The target is a bacterial HicA family toxin of a type II toxin-antitoxin system.

Target sequence (residues named without a prefix): MTKLPRLKGQELIAALRKAGFEVLRVKGSHHFLQHPDGRRTVVPVHRGETIGPGLMGKILSDCEITPEELLKLL

Starting antibody Fv (H: heavy, L: light, each numbered sequentially): VH: QVQLQQSGAELVRPGTSVKVSCKASGYTFTSSIMEWIKQRPGQGLEWIGVIAPFYGITNYNEKFRVKATLTADKSSSTAYMQLSSLTSDDSAVYFCARSTRNYWGQGTLVTVSA VL: DIVMTQAAPSVPVTPGESVSISCRSSKSLRSKNGNYFLFWFLQRPGQSPQVLIYRASERFSGVPDRFSGSGSGTAFTLRISRVEAEDVGVYYCMQNRVFDDTFGSGTRLEIK

A model of the two together, with the target as the first chain:
């Protein structure tokens, strides 16, 4: 069973960009990303903080990316 | 199968509010962002905004920031849109859709009439 | 904001023939990876919009291959070959290049 990596928001955004997502709007700490195929997600970016496992799972579900696929994008 | 079931048609008076529901089934409600779209009769489609149901985070088209309030109830897998201070310009069909735009609710007709 | 323009409000077609529907954007819809942030929808009478094409040229699952999308930059075309009676409806383009989606005004396909 592949464990979710502990990433900061900026690191997750960088991985998602490699998967074709772009940051299209920022509202406070919330970065709104969209892929050309319509998939959208929100990544919170707080300096020095990692994304918790519950939220990480939700973001990956929004993006339809498995933990294994995410690891390849790091 | 993924379904988005919207509440029934509404006939309402100017100056009041209305709340449209969109109940999701066939997928985990909190795992996808929900879109809302307006279509006036004989006119095109306008994007209203989105809600991320996991935390209730929203983002609105500026045109609708005051008019519409998007909420979600995770326990019932239902998204809501409230329209306030209704005028005849708010008479339209309102759709919910998943962010991939491949699943849409059936639409809710809102008619604002004195 | 990106303005989407569909110059033709309606297009007549004889069943079995082909038709093209045009859409222009006020700004480039190109992604950093070379894809396009452009959807095509069909709305049949009394129904919700249905996705036909995403990324300008990719058919959604279950969409017949007689529907095809093309174009680049700011100019896009939906082509429908061998038009059938069930293709009647309004065709919308939509950009999702900026966060606030915007739609073209629609082009009604009319069977003669």
């Amino acid at each position: 069973m592949t464990k979710l990596p502990r990433l900061k928001g900026q690191e997750l955004i960088a991985a998602l960009r490699k998967a074709g997502f772009e940051v299209l709007r920022v509202k406070g700490s919330h970065h709104f990303l969209q892929h050309p195929d319509g998939r959208r997600t929100v990544v919170p970016v707080h300096r020095g903080e990692t994304i918790g496992p519950g939220l990480m799972g939700k973001i990956l579900s929004d993006c339809e990316i498995t933990p294994e696929e995410l690891l390849k994008l790091l | 199968q993924v379904q988005l079931q919207q509440s029934g048609a509404e006939l309402v008076r100017p100056g009041t509010s209305v709340k449209v529901s969109c109940k999701a089934s066939g997928y985990t409600f909190t795992s996808s962002i929900m879109e809302w779209i307006k279509q006036r009769p004989g006119q095109g489609l306008e994007w209203i905004g989105v809600i991320a149901p996991f935390y209730g985070i929203t983002n609105y088209n500026e045109k609708f920031r005051v008019k519409a309030t998007l909420t979600a109830d995770k326990s019932s897998s239902t998204a809501y849109m409230q329209l306030s201070s209704l005028t005849s310009d708010d008479s339209a069909v309102y759709f919910c859709a998943r962010s991939t735009r491949n699943y849409w609710g059936q639409g809710t007709l809102v008619t604002v009439s004195a | 904001d990106i303005v989407m323009t569909q110059a033709a409000p309606s297009v007549p077609v004889t069943p079995g023939e082909s038709v093209s529907i045009s859409c222009r954007s006020s700004k480039s819809l190109r992604s950093k990876n070379g894809n396009y942030f452009l959807f095509w929808f069909l709305q049949r009478p009394g129904q919700s919009p249905q996705v036909l094409i995403y990324r300008a040229s990719e058919r959604f699952s279950g969409v017949p291959d007689r529907f095809s999308g093309s174009g680049s930059g700011t100019a896009f075309t939906l082509r429908i070959s061998r038009v059938e009676a069930e293709d009647v409806g309004v065709y919308y383009c939509m950009q999702n290049r900026v966060f606030d989606d915007t739609f073209g005004s629609g082009t009604r396909l009319e069977i003669k």

All structures and outcomes here come from computation rather than measurement.

## Design 1

The swaps are tyrosine in place of H:Phe54, which touches Lys58; aspartate in place of L:Asn35, against Pro36; and isoleucine in place of L:Asn96, which hydrogen-bonds to Gln34 and Pro36. In summary, they are a predicted improvement, and this design becomes the reference.

H:Tyr54 adds Leu55, L:Asp35 keeps Pro36, and L:Ile96 holds Gln34 without asparagine's side-chain bonds. Added nonpolar packing may outweigh those losses, though no swap is isolated.

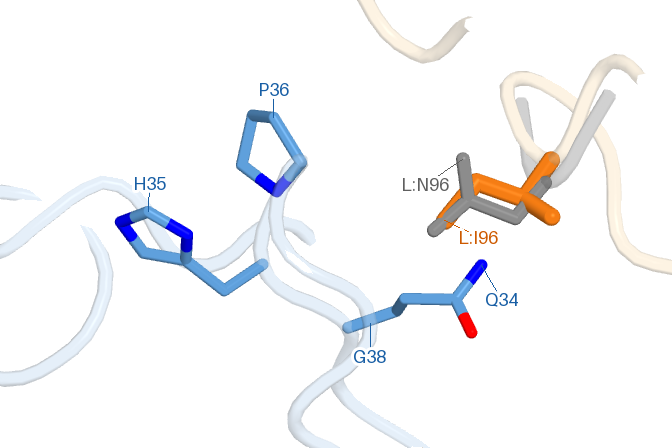
Isoleucine (orange) in place of L:Asn96 (gray), with target Gln34 and Pro36 (blue). In every panel, a dashed line is a polar contact in that particular model; the description keeps to bonds found in a majority of the models.

## Design 2

Arginine goes in place of H:Asn59, which touches Arg25, and phenylalanine in place of L:Tyr54, a framework residue against Asp37. Following these swaps, the binder is predicted to bind more weakly.

Both contacts persist, but H:Arg59 brings positive charge beside Arg25, a likely source of repulsion.

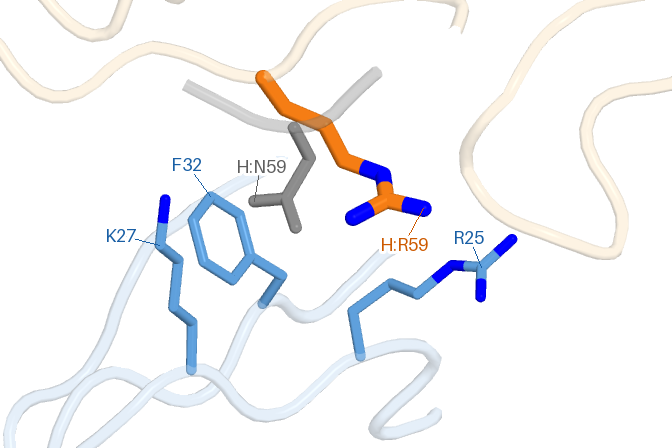
Arginine in place of H:Asn59, with Arg25, Lys27 and Phe32.

## Design 3

Glutamine goes in place of both H:Tyr54, against Leu55 and Lys58, and H:Ile57, against His30 and Phe32. Phenylalanine goes in place of L:Ser31, which grazes Glu22 and Pro36. In silico, these swaps should lower affinity sharply.

The glutamines lose Leu55 and Phe32, and H:Tyr55 leaves His30 and Val42 for Leu55. New L:Phe31 packing with Gly20, Glu22 and Pro36 apparently cannot offset the lost hydrophobic contacts.

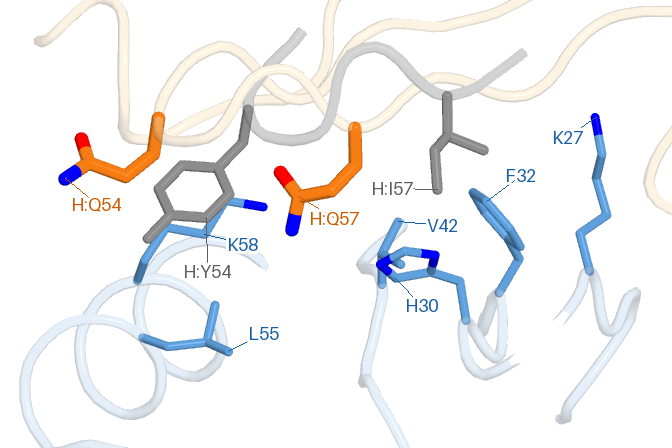
Glutamine in place of H:Tyr54 and H:Ile57, with His30, Phe32, Leu55 and Lys58.

## Design 4

Glutamine again goes in place of H:Ile57, against His30 and Phe32, now with arginine in place of the peripheral L:Ser31. Relative to the reference, the modelled interaction is much weaker.

L:Arg31 gains a salt bridge to Glu22 and a hydrogen bond to Gly20, but H:Gln57 loses Phe32 and H:Tyr55 shifts as before. The swap shared with design 3 is the likeliest cause: an amide covers an aromatic ring less well than isoleucine.

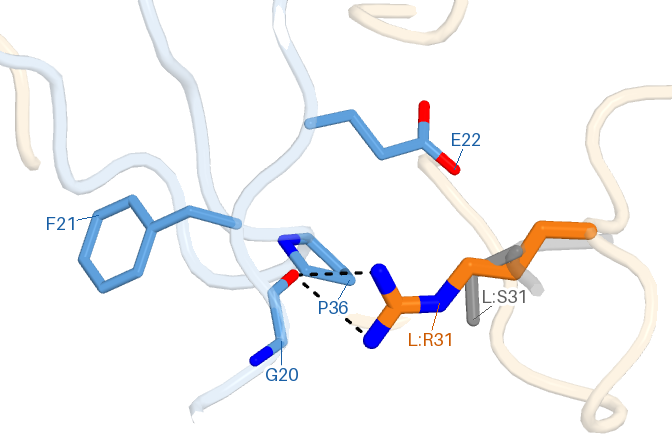
Arginine in place of L:Ser31, with Gly20, Glu22 and Pro36.

## Design 5

This design has asparagine in place of H:Ser31, which skims Lys58 and Asp62, and leucine in place of H:Tyr55, which contacts His30 and hydrogen-bonds to Val42's backbone. The computed verdict is beneficial, and both swaps join the reference.

H:Asn31 touches Ser61, hydrogen-bonds to Lys58 and pairs backbones with Asp62, while H:Thr30 also bonds to Lys58. H:Leu55 settles against the target's Leu55. Either the polar network or the leucine pairing could be responsible.

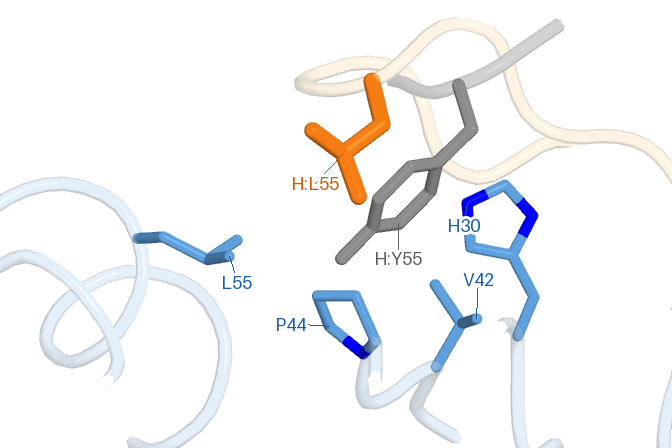
Leucine in place of H:Tyr55, with target His30, Val42 and Leu55.

## Design 6

The swaps are glutamate in place of H:Tyr54, against Leu55 and Lys58; isoleucine in place of H:Thr58, whose backbone bonds to Lys27; and leucine in place of L:Phe39, over Asp37 and Gly38. In summary, they are a large predicted setback.

H:Glu54 keeps only Lys58, the Lys27 bond disappears, and L:Leu39 merely brushes Pro36. Removing both rings probably costs more than an acid near Lys58 recovers.

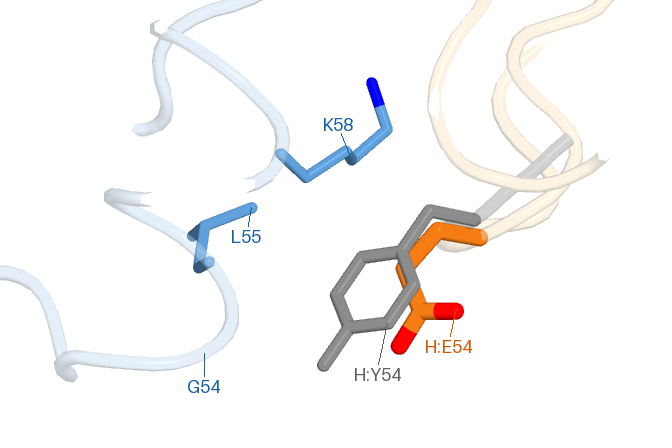
Glutamate in place of H:Tyr54, with Gly54, Leu55 and Lys58.

## Design 7

Asparagine goes in place of H:Ser32, whose backbone bonds to Asp62, and glutamate in place of L:Tyr36, which grazes Pro36. Following these swaps, predicted binding is about as strong as before, and the reference stands.

Both contacts survive, plausibly because neither depends much on the side chain. Elsewhere, hydrogen bonds form to Ser61 and Gly38 while L:Lys32 releases Glu22.

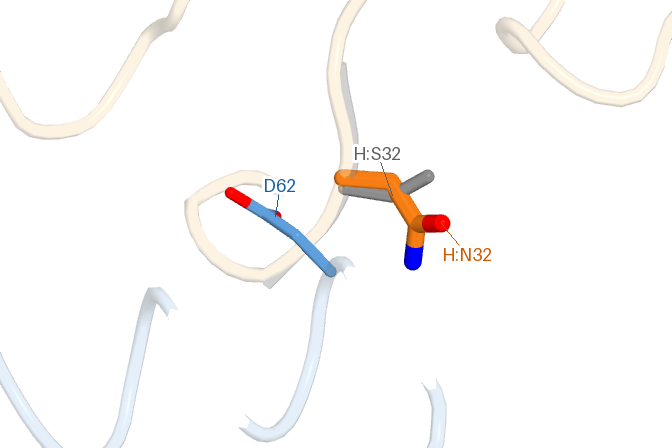
Asparagine in place of H:Ser32, with Asp62.

## Design 8

Histidine goes in place of H:Asn31, which engages Lys58, Ser61 and Asp62; tyrosine in place of L:Phe99, against Leu24, Phe32 and Arg40; and tryptophan in place of L:Asp101, salt-bridged to Arg40. In silico, affinity should hardly change, and the swaps are not kept.

H:His31 loses the bonds to Lys58 and Asp62, and L:Trp101 trades the salt bridge for packing. L:Tyr99 adds Arg25 and a backbone bond to Arg40, so gains and losses may cancel.

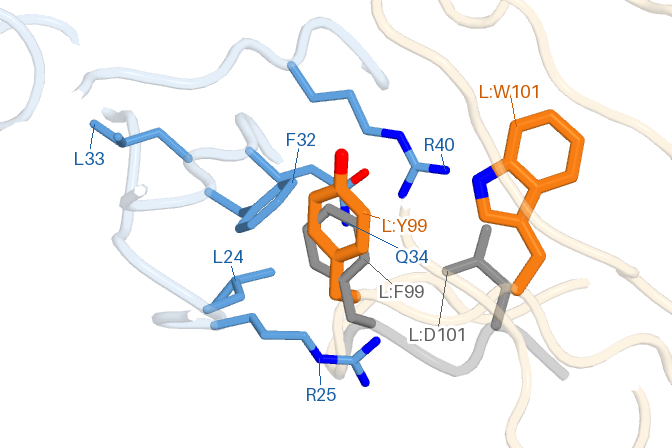
Tyrosine in place of L:Phe99 and tryptophan in place of L:Asp101, with Arg25, Phe32 and Arg40.

## Design 9

Lysine goes in place of H:Tyr54, against Leu55 and Lys58, and glutamate in place of L:Asp35, against Pro36. Relative to the reference, the predicted interaction is weaker.

L:Glu35 keeps Pro36, but H:Lys54 touches only Lys58. Glutamine, glutamate and lysine here all lose Leu55, suggesting that the ring matters more than charge, though each comes with other swaps.

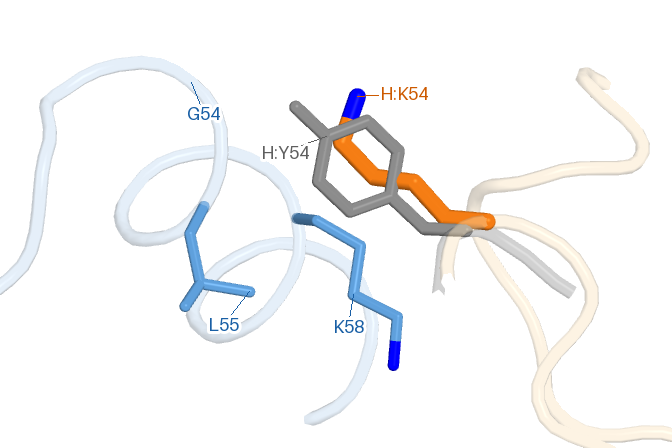
Lysine in place of H:Tyr54, with Leu55 and Lys58.

## Design 10

This design has glutamine in place of H:Thr100, against Arg39; tryptophan in place of L:Asp35, against Pro36; and tyrosine in place of L:Arg55, against Pro36 and Asp37. The computed verdict is detrimental.

The old contacts remain, H:Gln100 bonds to Glu64, and both rings reach His35. These contacts do not explain the decline.

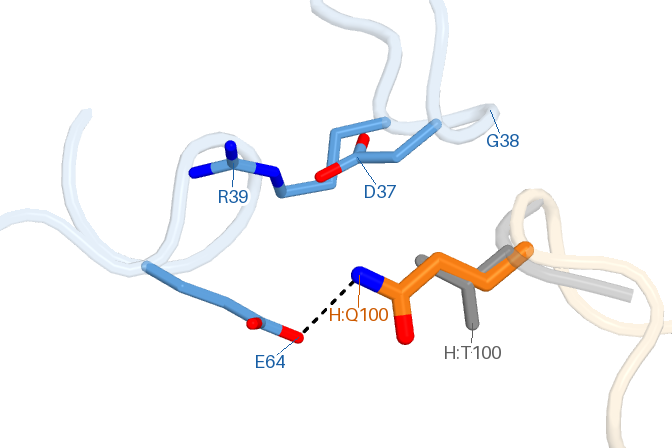
Glutamine in place of H:Thr100, with Arg39 and Glu64.

## Design 11

Leucine goes in place of H:Ile33, against Arg40 and Thr41, and aspartate in place of H:Ala52, which scarcely reaches Val42. In summary, the pair is a predicted improvement and joins the reference.

H:Leu33 keeps the same partners. H:Asp52 forms a salt bridge with Lys58 and, along with H:Leu55, meets Val42. These gains plausibly outweigh repulsion from Asp62 and the loss of Lys58's bonds to H:Thr30 and H:Asn31, although H:Leu33 may also contribute.

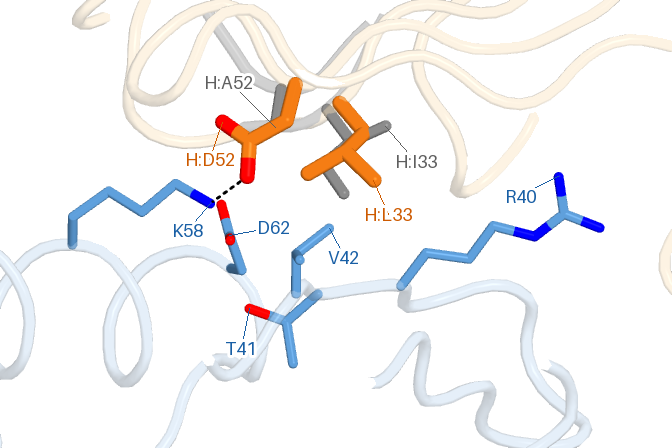
Leucine in place of H:Ile33 and aspartate in place of H:Ala52, with Arg40, Val42, Lys58 and Asp62.

## Design 12

Arginine goes in place of H:Ser32, whose backbone bonds to Asp62, and serine in place of L:Lys32, whose backbone bonds to Glu22. Following these swaps, the binder is expected to bind about as strongly, so neither is kept.

H:Arg32 exchanges Asp62 for hydrogen bonds to Ser61 and a salt bridge to Glu64, and L:Ser32 adds a bond to Glu22. Such polar contacts may only repay the cost of displacing water.

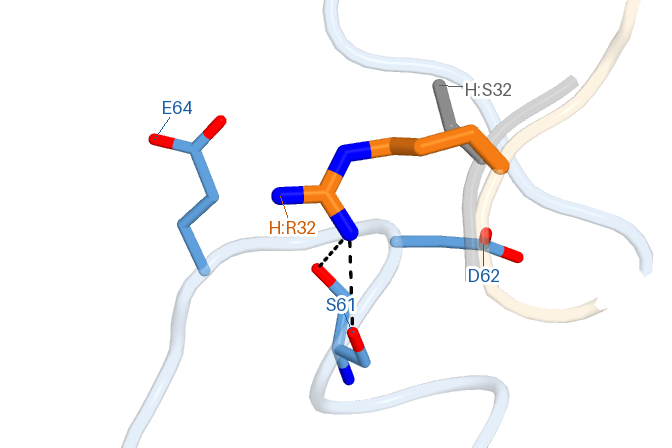
Arginine in place of H:Ser32, with Ser61, Asp62 and Glu64.

## Design 13

The swaps are histidine in place of L:Tyr36, near Pro36; arginine in place of L:Ile96, against Gln34; and glycine in place of L:Asp101, salt-bridged to Arg40. In silico, they should lower affinity.

L:His36 stays marginal, L:Gly101 loses the bridge, and L:Arg96 holds Gln34 but also lies against Arg40. Removing an acid while adding a base probably makes this site less hospitable to Arg40.

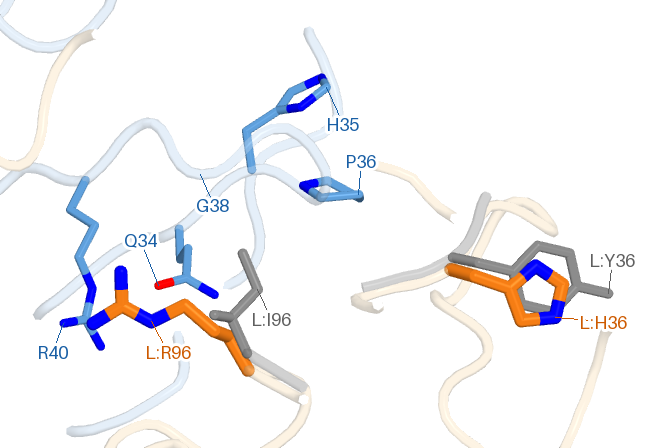
Arginine in place of L:Ile96 and histidine in place of L:Tyr36, with Gln34, Pro36 and Arg40.

## Design 14

In CDR-H3, threonine goes in place of H:Ser99, against Arg40, and proline in place of H:Thr100, against Arg39. Relative to the reference, which stays, the modelled interaction is neither clearly stronger nor weaker.

H:Thr99 retains Arg40 and H:Pro100 shifts to Gly38, apparently an even exchange.

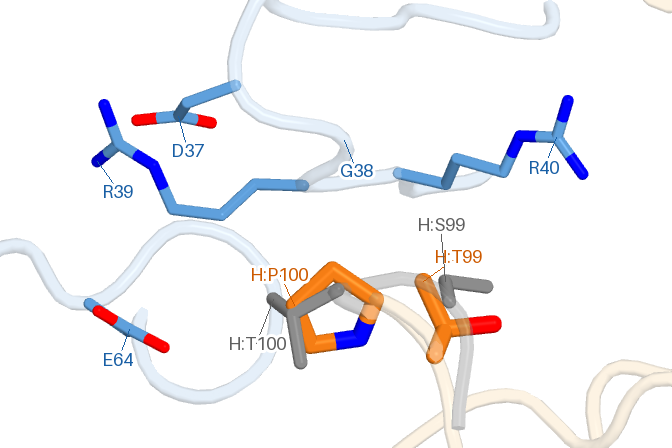
Threonine in place of H:Ser99 and proline in place of H:Thr100, with Gly38, Arg39 and Arg40.

## Design 15

Phenylalanine goes in place of H:Thr58, bonded to Lys27, and aspartate in place of L:Ser31, which skims Glu22 and Pro36. The computed verdict is inconsequential, and the reference stands.

H:Phe58 keeps the backbone bond to Lys27. L:Asp31 makes no lasting contact, and L:Lys32 and L:Phe37 release Glu22, suggesting that those contacts contribute little.

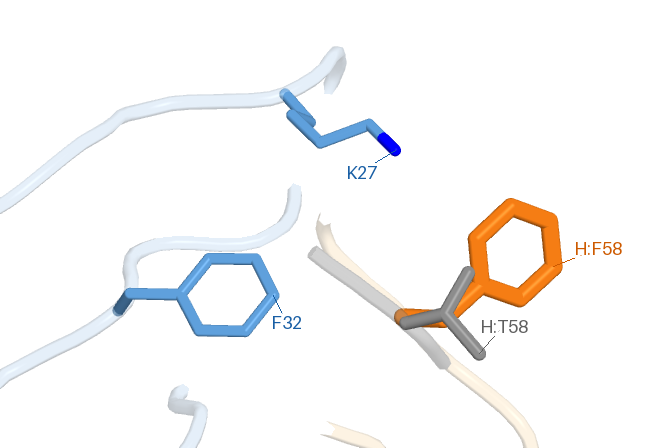
Phenylalanine in place of H:Thr58, with Lys27 and Phe32.

## Design 16

Arginine goes in place of L:Lys32, against Glu22, and tyrosine in place of L:Phe39, over Asp37 and Gly38. In summary, the change is predicted to be neutral and is not kept.

L:Arg32 retains Glu22 but approaches Arg17. That repulsion may offset the new hydrogen bond from L:Tyr39 to Asp37's backbone.

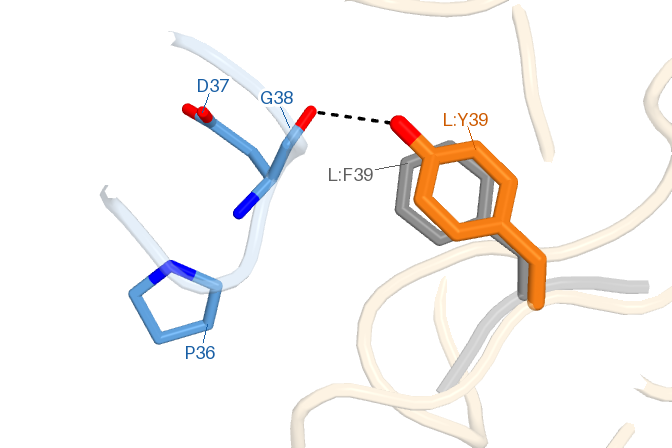
Tyrosine in place of L:Phe39, with Pro36, Asp37 and Gly38.

## Design 17

This design has serine in place of H:Asn31, now bonded to Ser61; valine in place of H:Ile57, against His30 and Phe32; and alanine in place of L:Ser31, near Glu22 and Pro36. Following these swaps, predicted binding is about as strong as before, and the reference stands.

H:Ser31 loses the bond and L:Ala31 stays peripheral. Unlike glutamine, H:Val57 holds both rings, which suggests that a smaller hydrophobic side chain suffices.

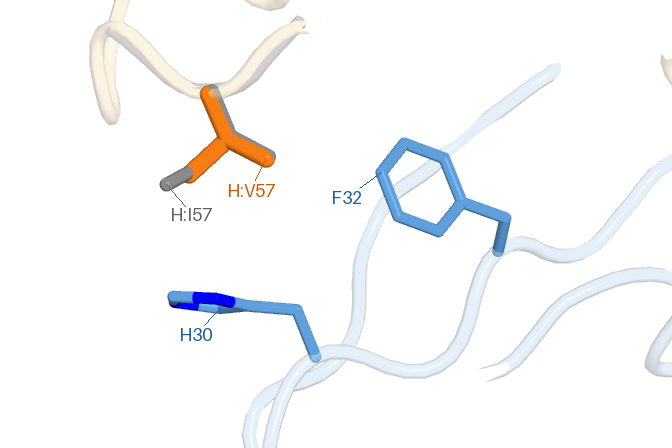
Valine in place of H:Ile57, with His30 and Phe32.

## What the predictions favor

Design 11, which also carries the swaps of designs 1 and 5, is the best overall. Its interface is modelled with confidence, and it is predicted to bind far better than the starting antibody.

Final sequence: VH: QVQLQQSGAELVRPGTSVKVSCKASGYTFTNSLMEWIKQRPGQGLEWIGVIDPYLGITNYNEKFRVKATLTADKSSSTAYMQLSSLTSDDSAVYFCARSTRNYWGQGTLVTVSA VL: DIVMTQAAPSVPVTPGESVSISCRSSKSLRSKNGDYFLFWFLQRPGQSPQVLIYRASERFSGVPDRFSGSGSGTAFTLRISRVEAEDVGVYYCMQIRVFDDTFGSGTRLEIK

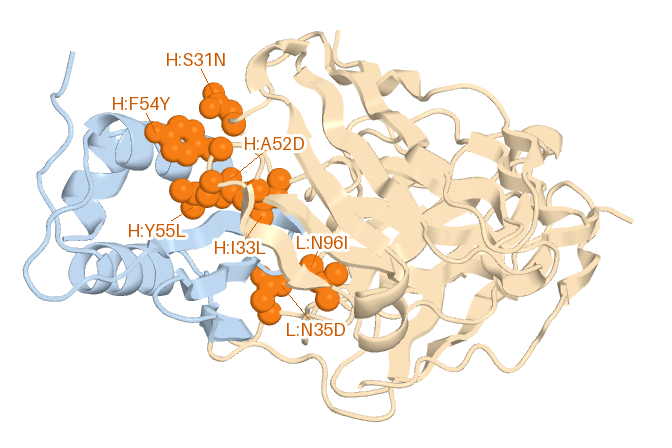
The final complex, with the target pale blue, the binder pale orange and side chains that differ from the start as orange spheres.

Because swaps come in groups, preferences at single positions are inferences. The clearest lie in CDR-H2, where the predictions favor an aromatic ring at H:54 over Leu55 and Lys58, and isoleucine or valine at H:57 over His30 and Phe32. They also favor leucine at H:55 against Val42 and Leu55, and aspartate at H:52 paired with Lys58.

Around Arg40, the best model combines packing from H:Leu33 and L:Phe99 with the acids H:Glu35 and L:Asp101, though one design tolerates tryptophan at L:101. Isoleucine at L:96 covers Gln34, and a ring at L:39 covers Asp37 and Gly38. Positions H:32 and L:32 appear permissive.

The predictions argue against flexible polar side chains at H:54 or H:57, removing the L:39 ring, and adding positive charge near Arg25 or Arg40. Extra contacts at the rim do not appear to replace lost hydrophobic packing.